# Replacements in a nanobody against a HEAT repeat-containing protein from Achromobacter sp. MFA1 R4

Target sequence: MANLYTKSEIERLLGSTDRSVVADALLNLCFNSDDPEWILDKCIQAIKDGGDDEIKGLAITCIGHVARMHKRIDRNRVMPILDRELDNPVLSGRAQDALDDIDQFVE

Starting nanobody (both chains numbered sequentially): QVQLVESGGGLVQSGDSLRLSCTASGRTISSIYLGWYRQAPGKRRELVADIRRDGKTNYADSVKGRFTISRDNTKDTVYLQMNSLKPEDTAVYYCNAIDASDFQEYWGKGTQVTVSS

This is the structural model for those sequences.
Amino acid sequence: MANLYTKSEIERLLGSTDRSVVADALLNLCFNSDDPEWILDKCIQAIKDGGDDEIKGLAITCIGHVARMHKRIDRNRVMPILDRELDNPVLSGRAQDALDDIDQFVE
Amino acid sequence: QVQLVESGGGLVQSGDSLRLSCTASGRTISSIYLGWYRQAPGKRRELVADIRRDGKTNYADSVKGRFTISRDNTKDTVYLQMNSLKPEDTAVYYCNAIDASDFQEYWGKGTQVTVSS
Repeated sequence: MANLYTKSEIERLLGSTDRSVVADALLNLCFNSDDPEWILDKCIQAIKDGGDDEIKGLAITCIGHVARMHKRIDRNRVMPILDRELDNPVLSGRAQDALDDIDQFVE
Repeated sequence: QVQLVESGGGLVQSGDSLRLSCTASGRTISSIYLGWYRQAPGKRRELVADIRRDGKTNYADSVKGRFTISRDNTKDTVYLQMNSLKPEDTAVYYCNAIDASDFQEYWGKGTQVTVSS
């Protein structure tokens, strides 16, 4: 969906009980925002608040995309989260992919 | 399980064109994100172009105006039309996708593009 959402609208959609609404909001913020710090805030929040491994996984993948697109990421904020998810057998592959993105793309 | 399969690579001369394509194998996917990346020897993998399900595109500055990404949702295939190729475009080109059903990311094994001067 090619919608131009404000940050406020995205933040409301991220609070939805409908996981497809949350996923669409994550994809919108990840690919349509020029604000990498805000993208990172929302991805970290989704990982910390998530009871849904698919939503957490998408947020982890979005962290990797921040590294690819912006070539900068606050490692102090993301590394503990990604390292923790390496121990999660459902999410470990996605966590490793995001770590690889940080290694490959961040200057 | 799902494997992205690139094709269309090869050896060409400077100034030539090539068209790369990428299709999922295993099961059909419905991609919310499709991207082309490349990696030259001794360099980091870099984004070349991407396209979202809504048709929005993004290009690296080094290829803007020469390369065109497109998608055919009926075939779940992404294309990279590469015109005015230069020796610095020599790389392995990788397809990348995020599937709408499970939000998982998939990578292809890559296809070699070599541009001789």

Every structure and outcome here was computed, and none was measured in an assay.

## Mutant 1: R52H/N96R

The R52H/N96R replacements were predicted to reduce affinity relative to the template, meaning the best binder so far, here the starting nanobody. They removed a positive charge from CDR2 and added one to CDR3. Neither binder could be placed reliably on the target, so no contact explained the loss.

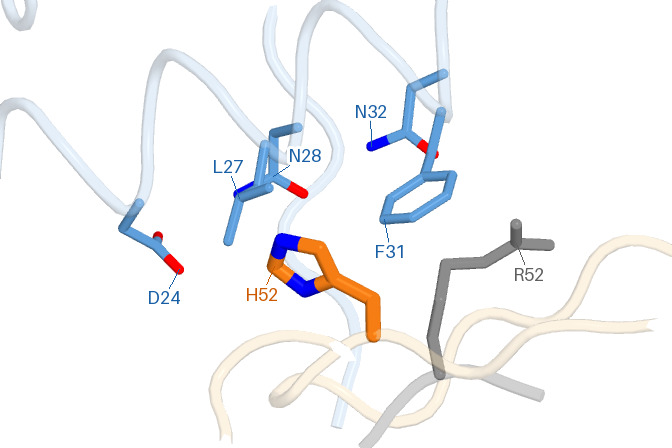
R52H is shown with target D24, L27, N28, F31 and N32, with the old side chain gray, the new one orange and target residues blue. Throughout, dashed lines are the polar contacts of just the one model drawn; the text counts only contacts that most of the models share.

## Mutant 2: I98R/F103Y/Q104M

With I98R/F103Y/Q104M in place, the binder appeared in the model to underperform the template. CDR3 gained a charge and a hydroxyl and traded an amide for a thioether. Its position on the target remained uncertain, and the template was kept.

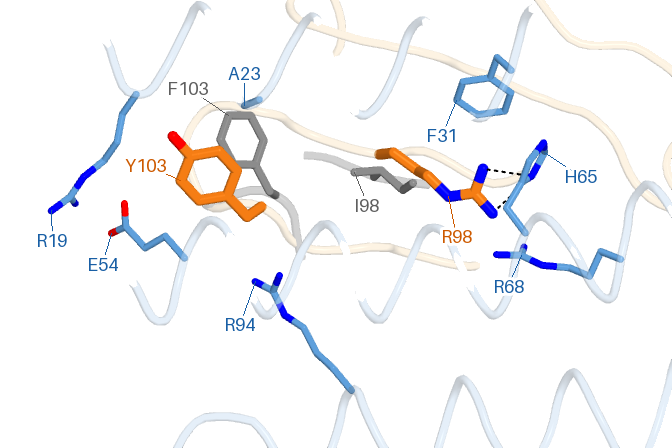
F103Y and I98R are shown with target residues including F31, E54, R68 and R94.

## Mutant 3: D50I/E105S

Once D50I/E105S was introduced, binding was expected to decrease relative to the template. The mutant shed two acidic groups, one in CDR2 and one in CDR3. Without a dependable pose, neither could be tied to the decline.

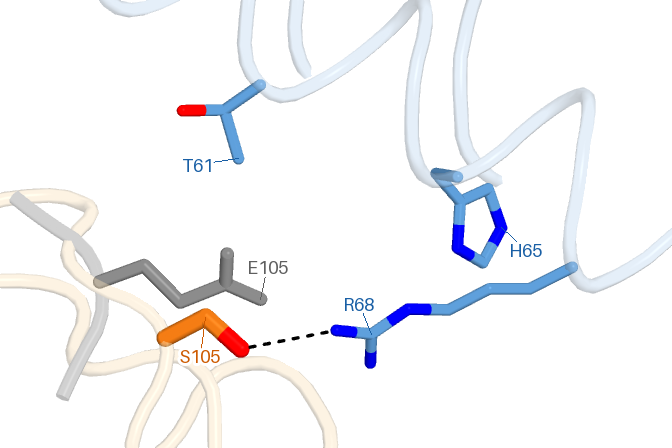
E105S is shown with target T61, H65 and R68.

## Mutant 4: D54S/F103S/E105R

The D54S/F103S/E105R replacements lowered predicted affinity. They removed an acid from CDR2 and, in CDR3, took away an aromatic ring and reversed a charge. The binding mode stayed unresolved, and all three were dropped.

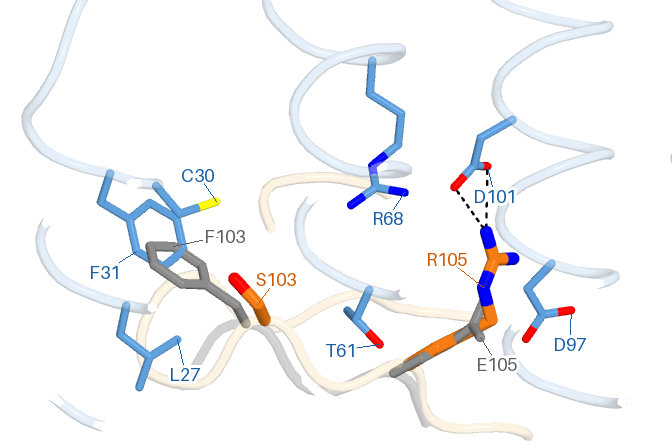
F103S and E105R are shown near target F31, R68, D97 and D101, with the old binder laid onto the new pose.

## Mutant 5: N96Y/Q104W

With N96Y/Q104W, the binder was predicted to fall behind the template. Two CDR3 amides became large aromatics. Such rings can bury considerable surface, but no well-defined interface emerged here.

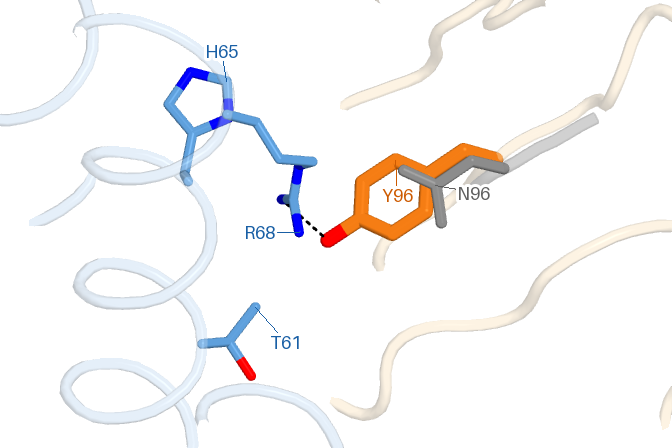
N96Y is shown with target T61, H65 and R68.

## Mutant 6: F103Q

Once F103Q was made, binding was expected to stay about level with the template. Exchanging this CDR3 ring for a polar amide left the pose uncertain, so the tie revealed little about the position. The template kept its phenylalanine.

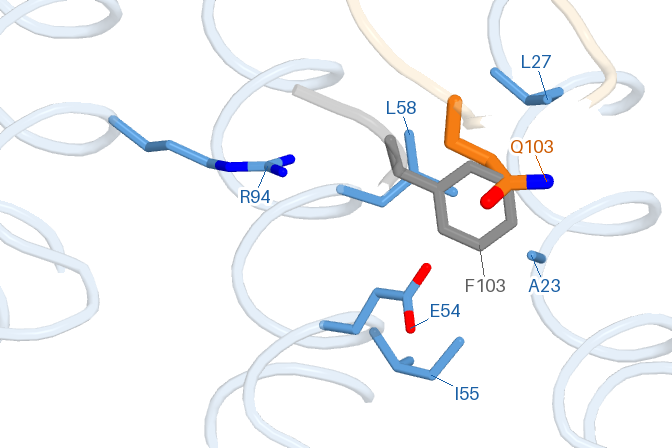
F103Q is shown with target A23, L27, E54, I55, L58 and R94.

## Mutant 7: N96W

The N96W replacement reduced predicted affinity. This time a bulky residue at the base of CDR3 was unfavorable on its own, although there were no trustworthy contacts to show why.

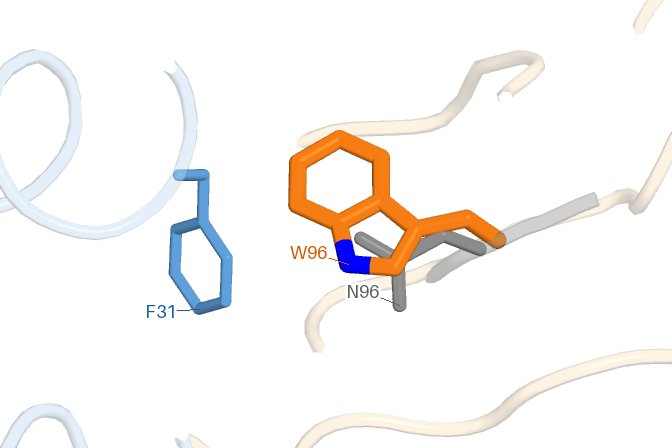
N96W is shown near target F31, with the old binder laid onto the new pose.

## Mutant 8: Y33N/F103R

With Y33N/F103R in place, the modelled binder underperformed the template. Aromatics in CDR1 and CDR3 gave way to an amide and a positive charge. The mutant found no convincing placement, and the two effects could not be separated.

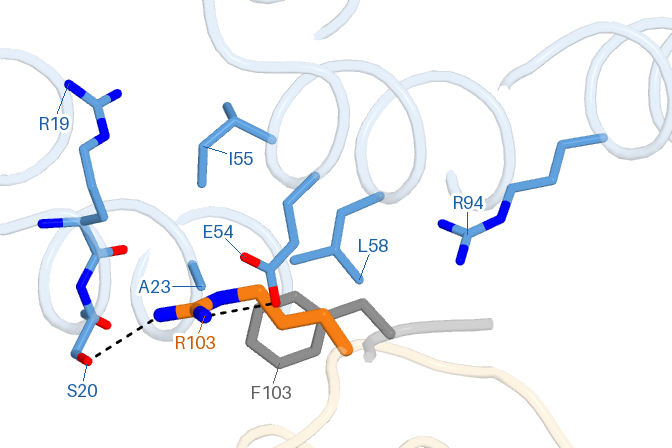
F103R is shown with target residues including R19, E54, I55 and R94.

## Mutant 9: R52K/S101D

Once R52K/S101D was introduced, binding was expected to remain roughly that of the template. A pose did emerge, with the binder's K52 in CDR2 resting against target F31, while its new CDR3 aspartate found no lasting partner. With no predicted gain, the starting nanobody remained the template.

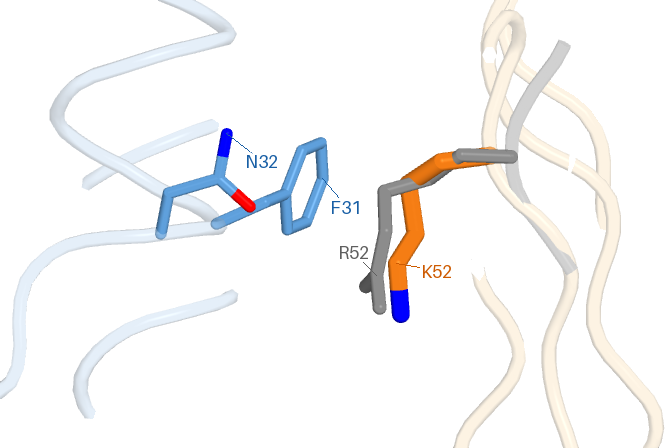
R52K is shown with target F31 and N32.

## Mutant 10: I32V/D50N

The I32V/D50N replacements were predicted to weaken binding. Both were conservative, trimming a carbon from CDR1 and neutralizing an acid in CDR2. As in the template, the pose was too uncertain to supply a reason.

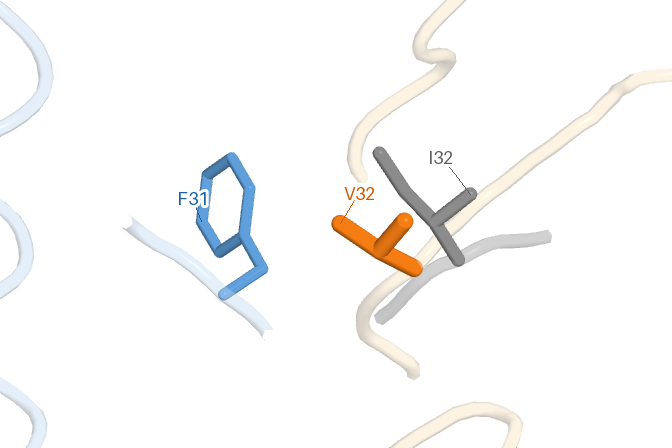
I32V is shown near target F31, with the old binder laid onto the new pose.

## Mutant 11: I98N

With I98N, the binder was computed to trail the template. A hydrophobic CDR3 side chain became a polar one of similar size. This suggested a preference for isoleucine there, though no reliable contacts were available to confirm its role.

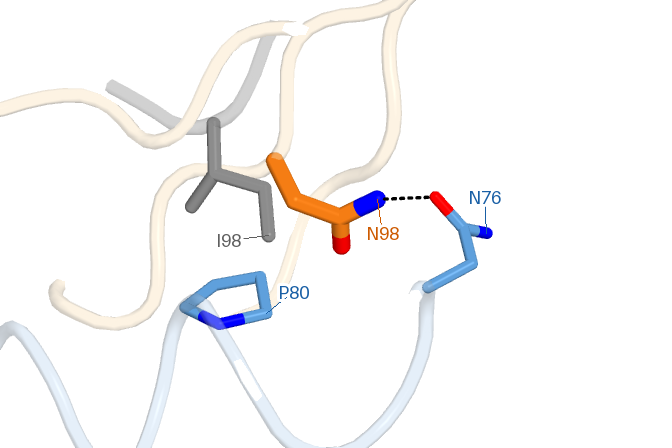
I98N is shown near target N76 and P80, with the old binder laid onto the new pose.

## Mutant 12: S31A/D99S

Once S31A/D99S was made, binding was expected to increase, and this mutant became the template. Neither A31 in CDR1 nor S99 in CDR3 touched the target consistently, so any benefit was probably indirect, perhaps through loop shape or the loss of a negative charge.

The binder now had a defined pose. Its I32 lay against target L27, its R52 against target F31 and its Y33 against target H65. Its E105 hydrogen-bonded to that histidine but also sat near the like charge of target D101.

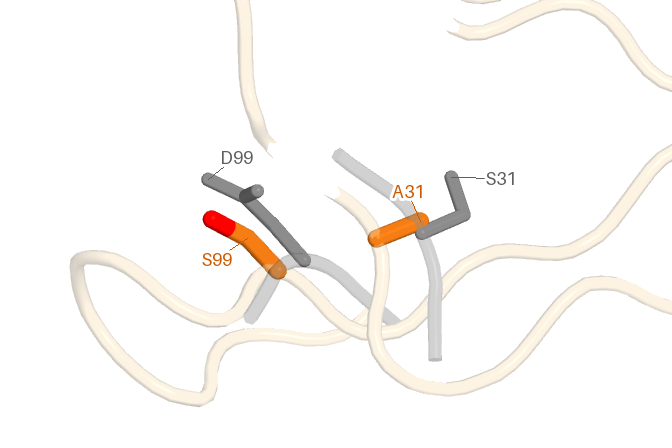
S31A and D99S are shown, with no target residue close enough to be drawn.

## Mutant 13: I32L/R52V

The I32L/R52V replacements greatly enhanced predicted affinity, and both were carried forward. In CDR2, valine kept the contact with target F31 using a much shorter, uncharged side chain. In CDR1, leucine gave up the contact that isoleucine had made with target L27.

The binder's Y33 left target H65 to lie against target L27 and hydrogen-bond to target D24, while framework R44 reached target Q104. The binder's E105 lost its bond to target H65 but escaped the vicinity of target D101. This rearrangement plausibly produced the gain, though the mutant alone could not divide the credit between the replacements.

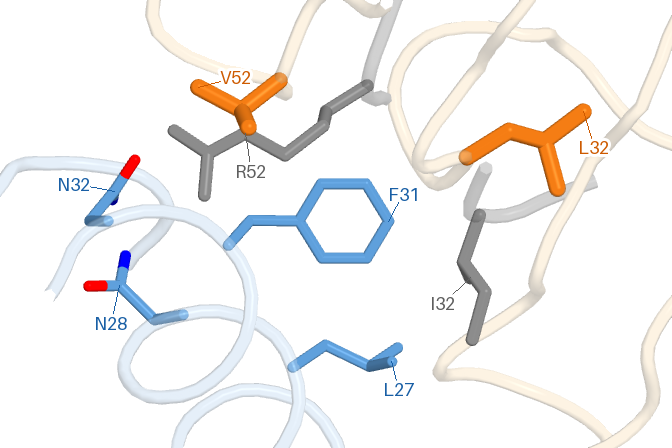
R52V and I32L are shown with target L27, N28, F31 and N32.

## Mutant 14: V52R

With V52R in place, the binder was predicted to underperform the template, so valine stayed. The restored arginine touched target F31 and even added a hydrogen bond to its backbone. However, the binder's Y33 abandoned target D24 and L27 and returned to target H65, and its R44 lost a bond to the backbone of target Q104.

Because L32 was retained, this reversal isolated position 52. The long arginine seemed to favor the earlier arrangement, at a cost that its extra hydrogen bond did not repay.

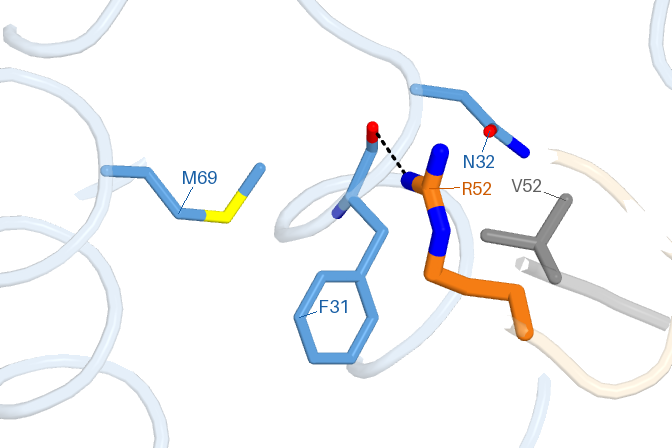
V52R is shown with target F31, N32 and M69.

## Mutant 15: V52S

Once V52S was introduced, binding was expected to rise sharply, making this the new template. Serine preserved the contact with target F31 and added a hydrogen bond to target N32, which valine's side chain could not offer.

Three CDR2 neighbors also gained hydrogen bonds: D50 to target H65, D54 to target N32, and K56 to the backbone of that same asparagine. A small polar residue apparently let the whole loop settle against the target.

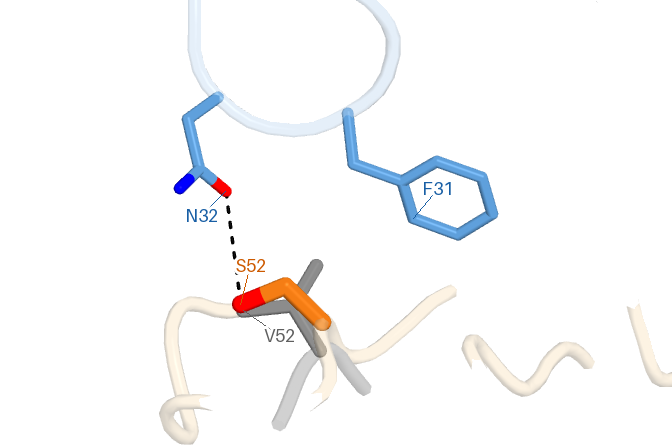
V52S is shown with target F31 and N32.

## Mutant 16: L34V/D50A/G55K

The L34V/D50A/G55K replacements improved predicted affinity, and all three entered the template. In CDR1, V34 only grazed target F31, as leucine had. In CDR2, A50 stayed against target F31 but gave up the aspartate's hydrogen bond to target H65, and K55 brushed target A2, where glycine had made no lasting contact.

The binder's K56 also gained a contact with target L4, while its S52 lost the one with target F31. Removing a charge beside that aromatic ring may have helped, as may the closer approach to the target's N-terminus, but no replacement was tested alone.

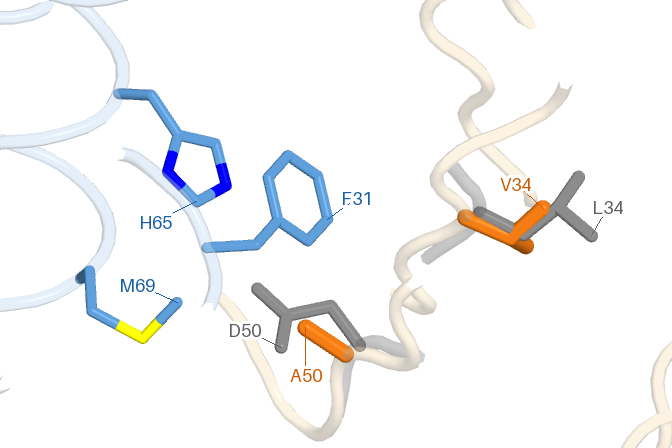
D50A and L34V are shown with target F31, H65 and M69.

## Mutant 17: Y33L/D54S

With Y33L/D54S, the binder was predicted to fall far below the template, and both were discarded. In CDR1, Y33 had hydrogen-bonded to target D24 and lain against target L27, N28 and F31. In CDR2, D54 had bonded to target N28, N32 and the backbone of N3.

In the mutant the pose shifted, leaving L33 against target M1 and S54 beside target S20 and V21, with hydrogen bonds to target D24. The binder's Y37, S52 and N58 also lost contacts, with target F105, N32 and F31 respectively. Removing two well-connected residues together probably unseated the binder.

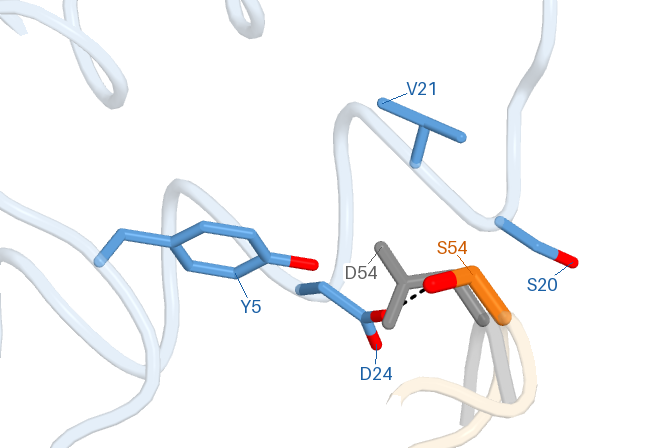
D54S is shown near target Y5, S20, V21 and D24, with the old binder laid onto the new pose.

## Mutant 18: N96P/A100L/E105G

Once N96P/A100L/E105G was made, binding was expected to drop steeply, and the template was retained. In the template's CDR3, N96 had skimmed target R68, A100 had sat against target D24, and E105 had formed a salt bridge with target R68.

The mutant could no longer be placed reliably. Glycine could not keep the salt bridge, leucine may have crowded the target's aspartate, and proline may have distorted the base of the loop. Any of these could have contributed.

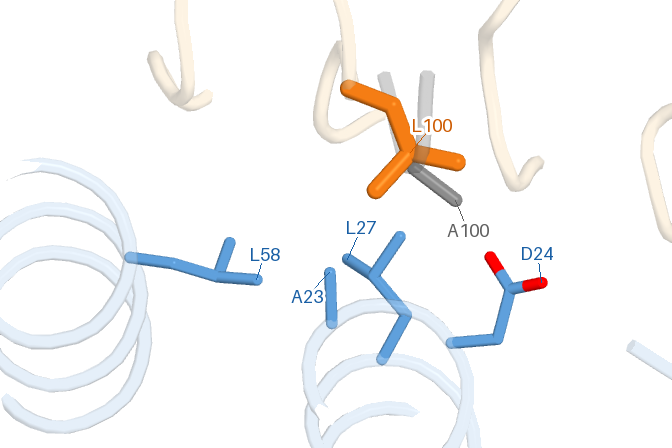
A100L is shown with target A23, D24, L27 and L58.

## Mutant 19: Y33D

The Y33D replacement greatly reduced predicted affinity and was not kept. Of the tyrosine's contacts with target D24, L27, N28 and F31, aspartate retained only the last. A short, negative side chain presumably could neither cover the target's leucine nor partner its acidic D24.

The binder's A50 and N58 lost their contacts with target F31, and its K56 left target L4. A new salt bridge from K56 to target D34, and contacts from the binder's A100 to target A23 and L27, did not compensate.

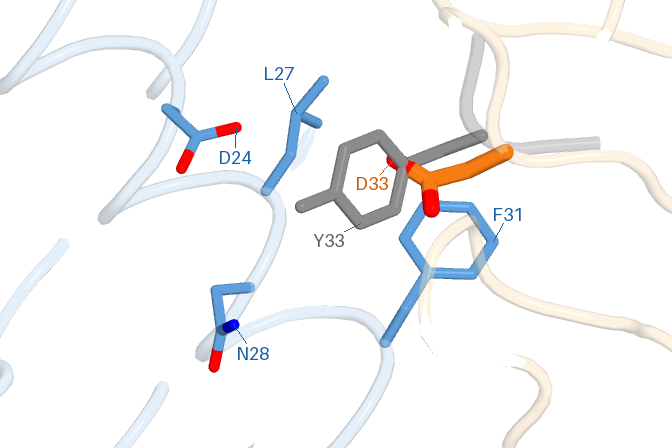
Y33D is shown with target D24, L27, N28 and F31.

## The final design

The best binder overall was mutant 16, which carried S31A/I32L/L34V/D50A/R52S/G55K/D99S. It was predicted to bind far better than the starting nanobody, through a confidently modelled interface.

Final sequence: QVQLVESGGGLVQSGDSLRLSCTASGRTISALYVGWYRQAPGKRRELVAAISRDKKTNYADSVKGRFTISRDNTKDTVYLQMNSLKPEDTAVYYCNAISASDFQEYWGKGTQVTVSS

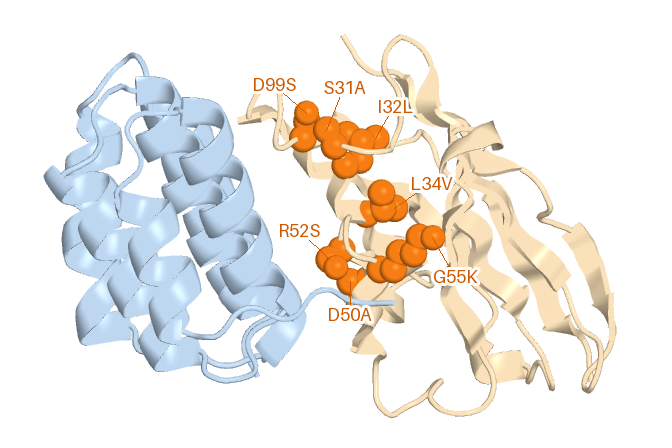
The whole final complex is shown, with the target pale blue, the binder pale orange and side chains that differ from the start as orange spheres.

## What the target wants from a binder

The predictions favored hydrophobic cover for target L27 and F31, surrounded by polar partners for target D24, N28 and N32. Tyrosine at binder position 33 supplied both a ring and a hydrogen bond, while I98 and a small A50 added nonpolar contact. Position 52 did best as a short, polar serine, which joined the binder's D54 and K56 in bonding to target N32. The binder's R53 paired with target D24.

On the other side of the interface, target R68 took a salt bridge from the binder's E105 and a hydrogen bond from its Y37, while framework R44, R45 and L47 covered target Q104, F105 and M69. The binder's F103 lay among target R19, A23, E54 and I55, and its Q104 bonded to target R94. These roles came from the final model and were not tested singly in that pose.

The clearest things to avoid were aspartate at binder position 33 and arginine at 52, along with tryptophan at 96 and asparagine at 98 in the starting background. The predictions also disfavored combinations that removed the binder's D54 or E105, and they favored keeping the network around Y33 and CDR2 intact over gaining an isolated new bond.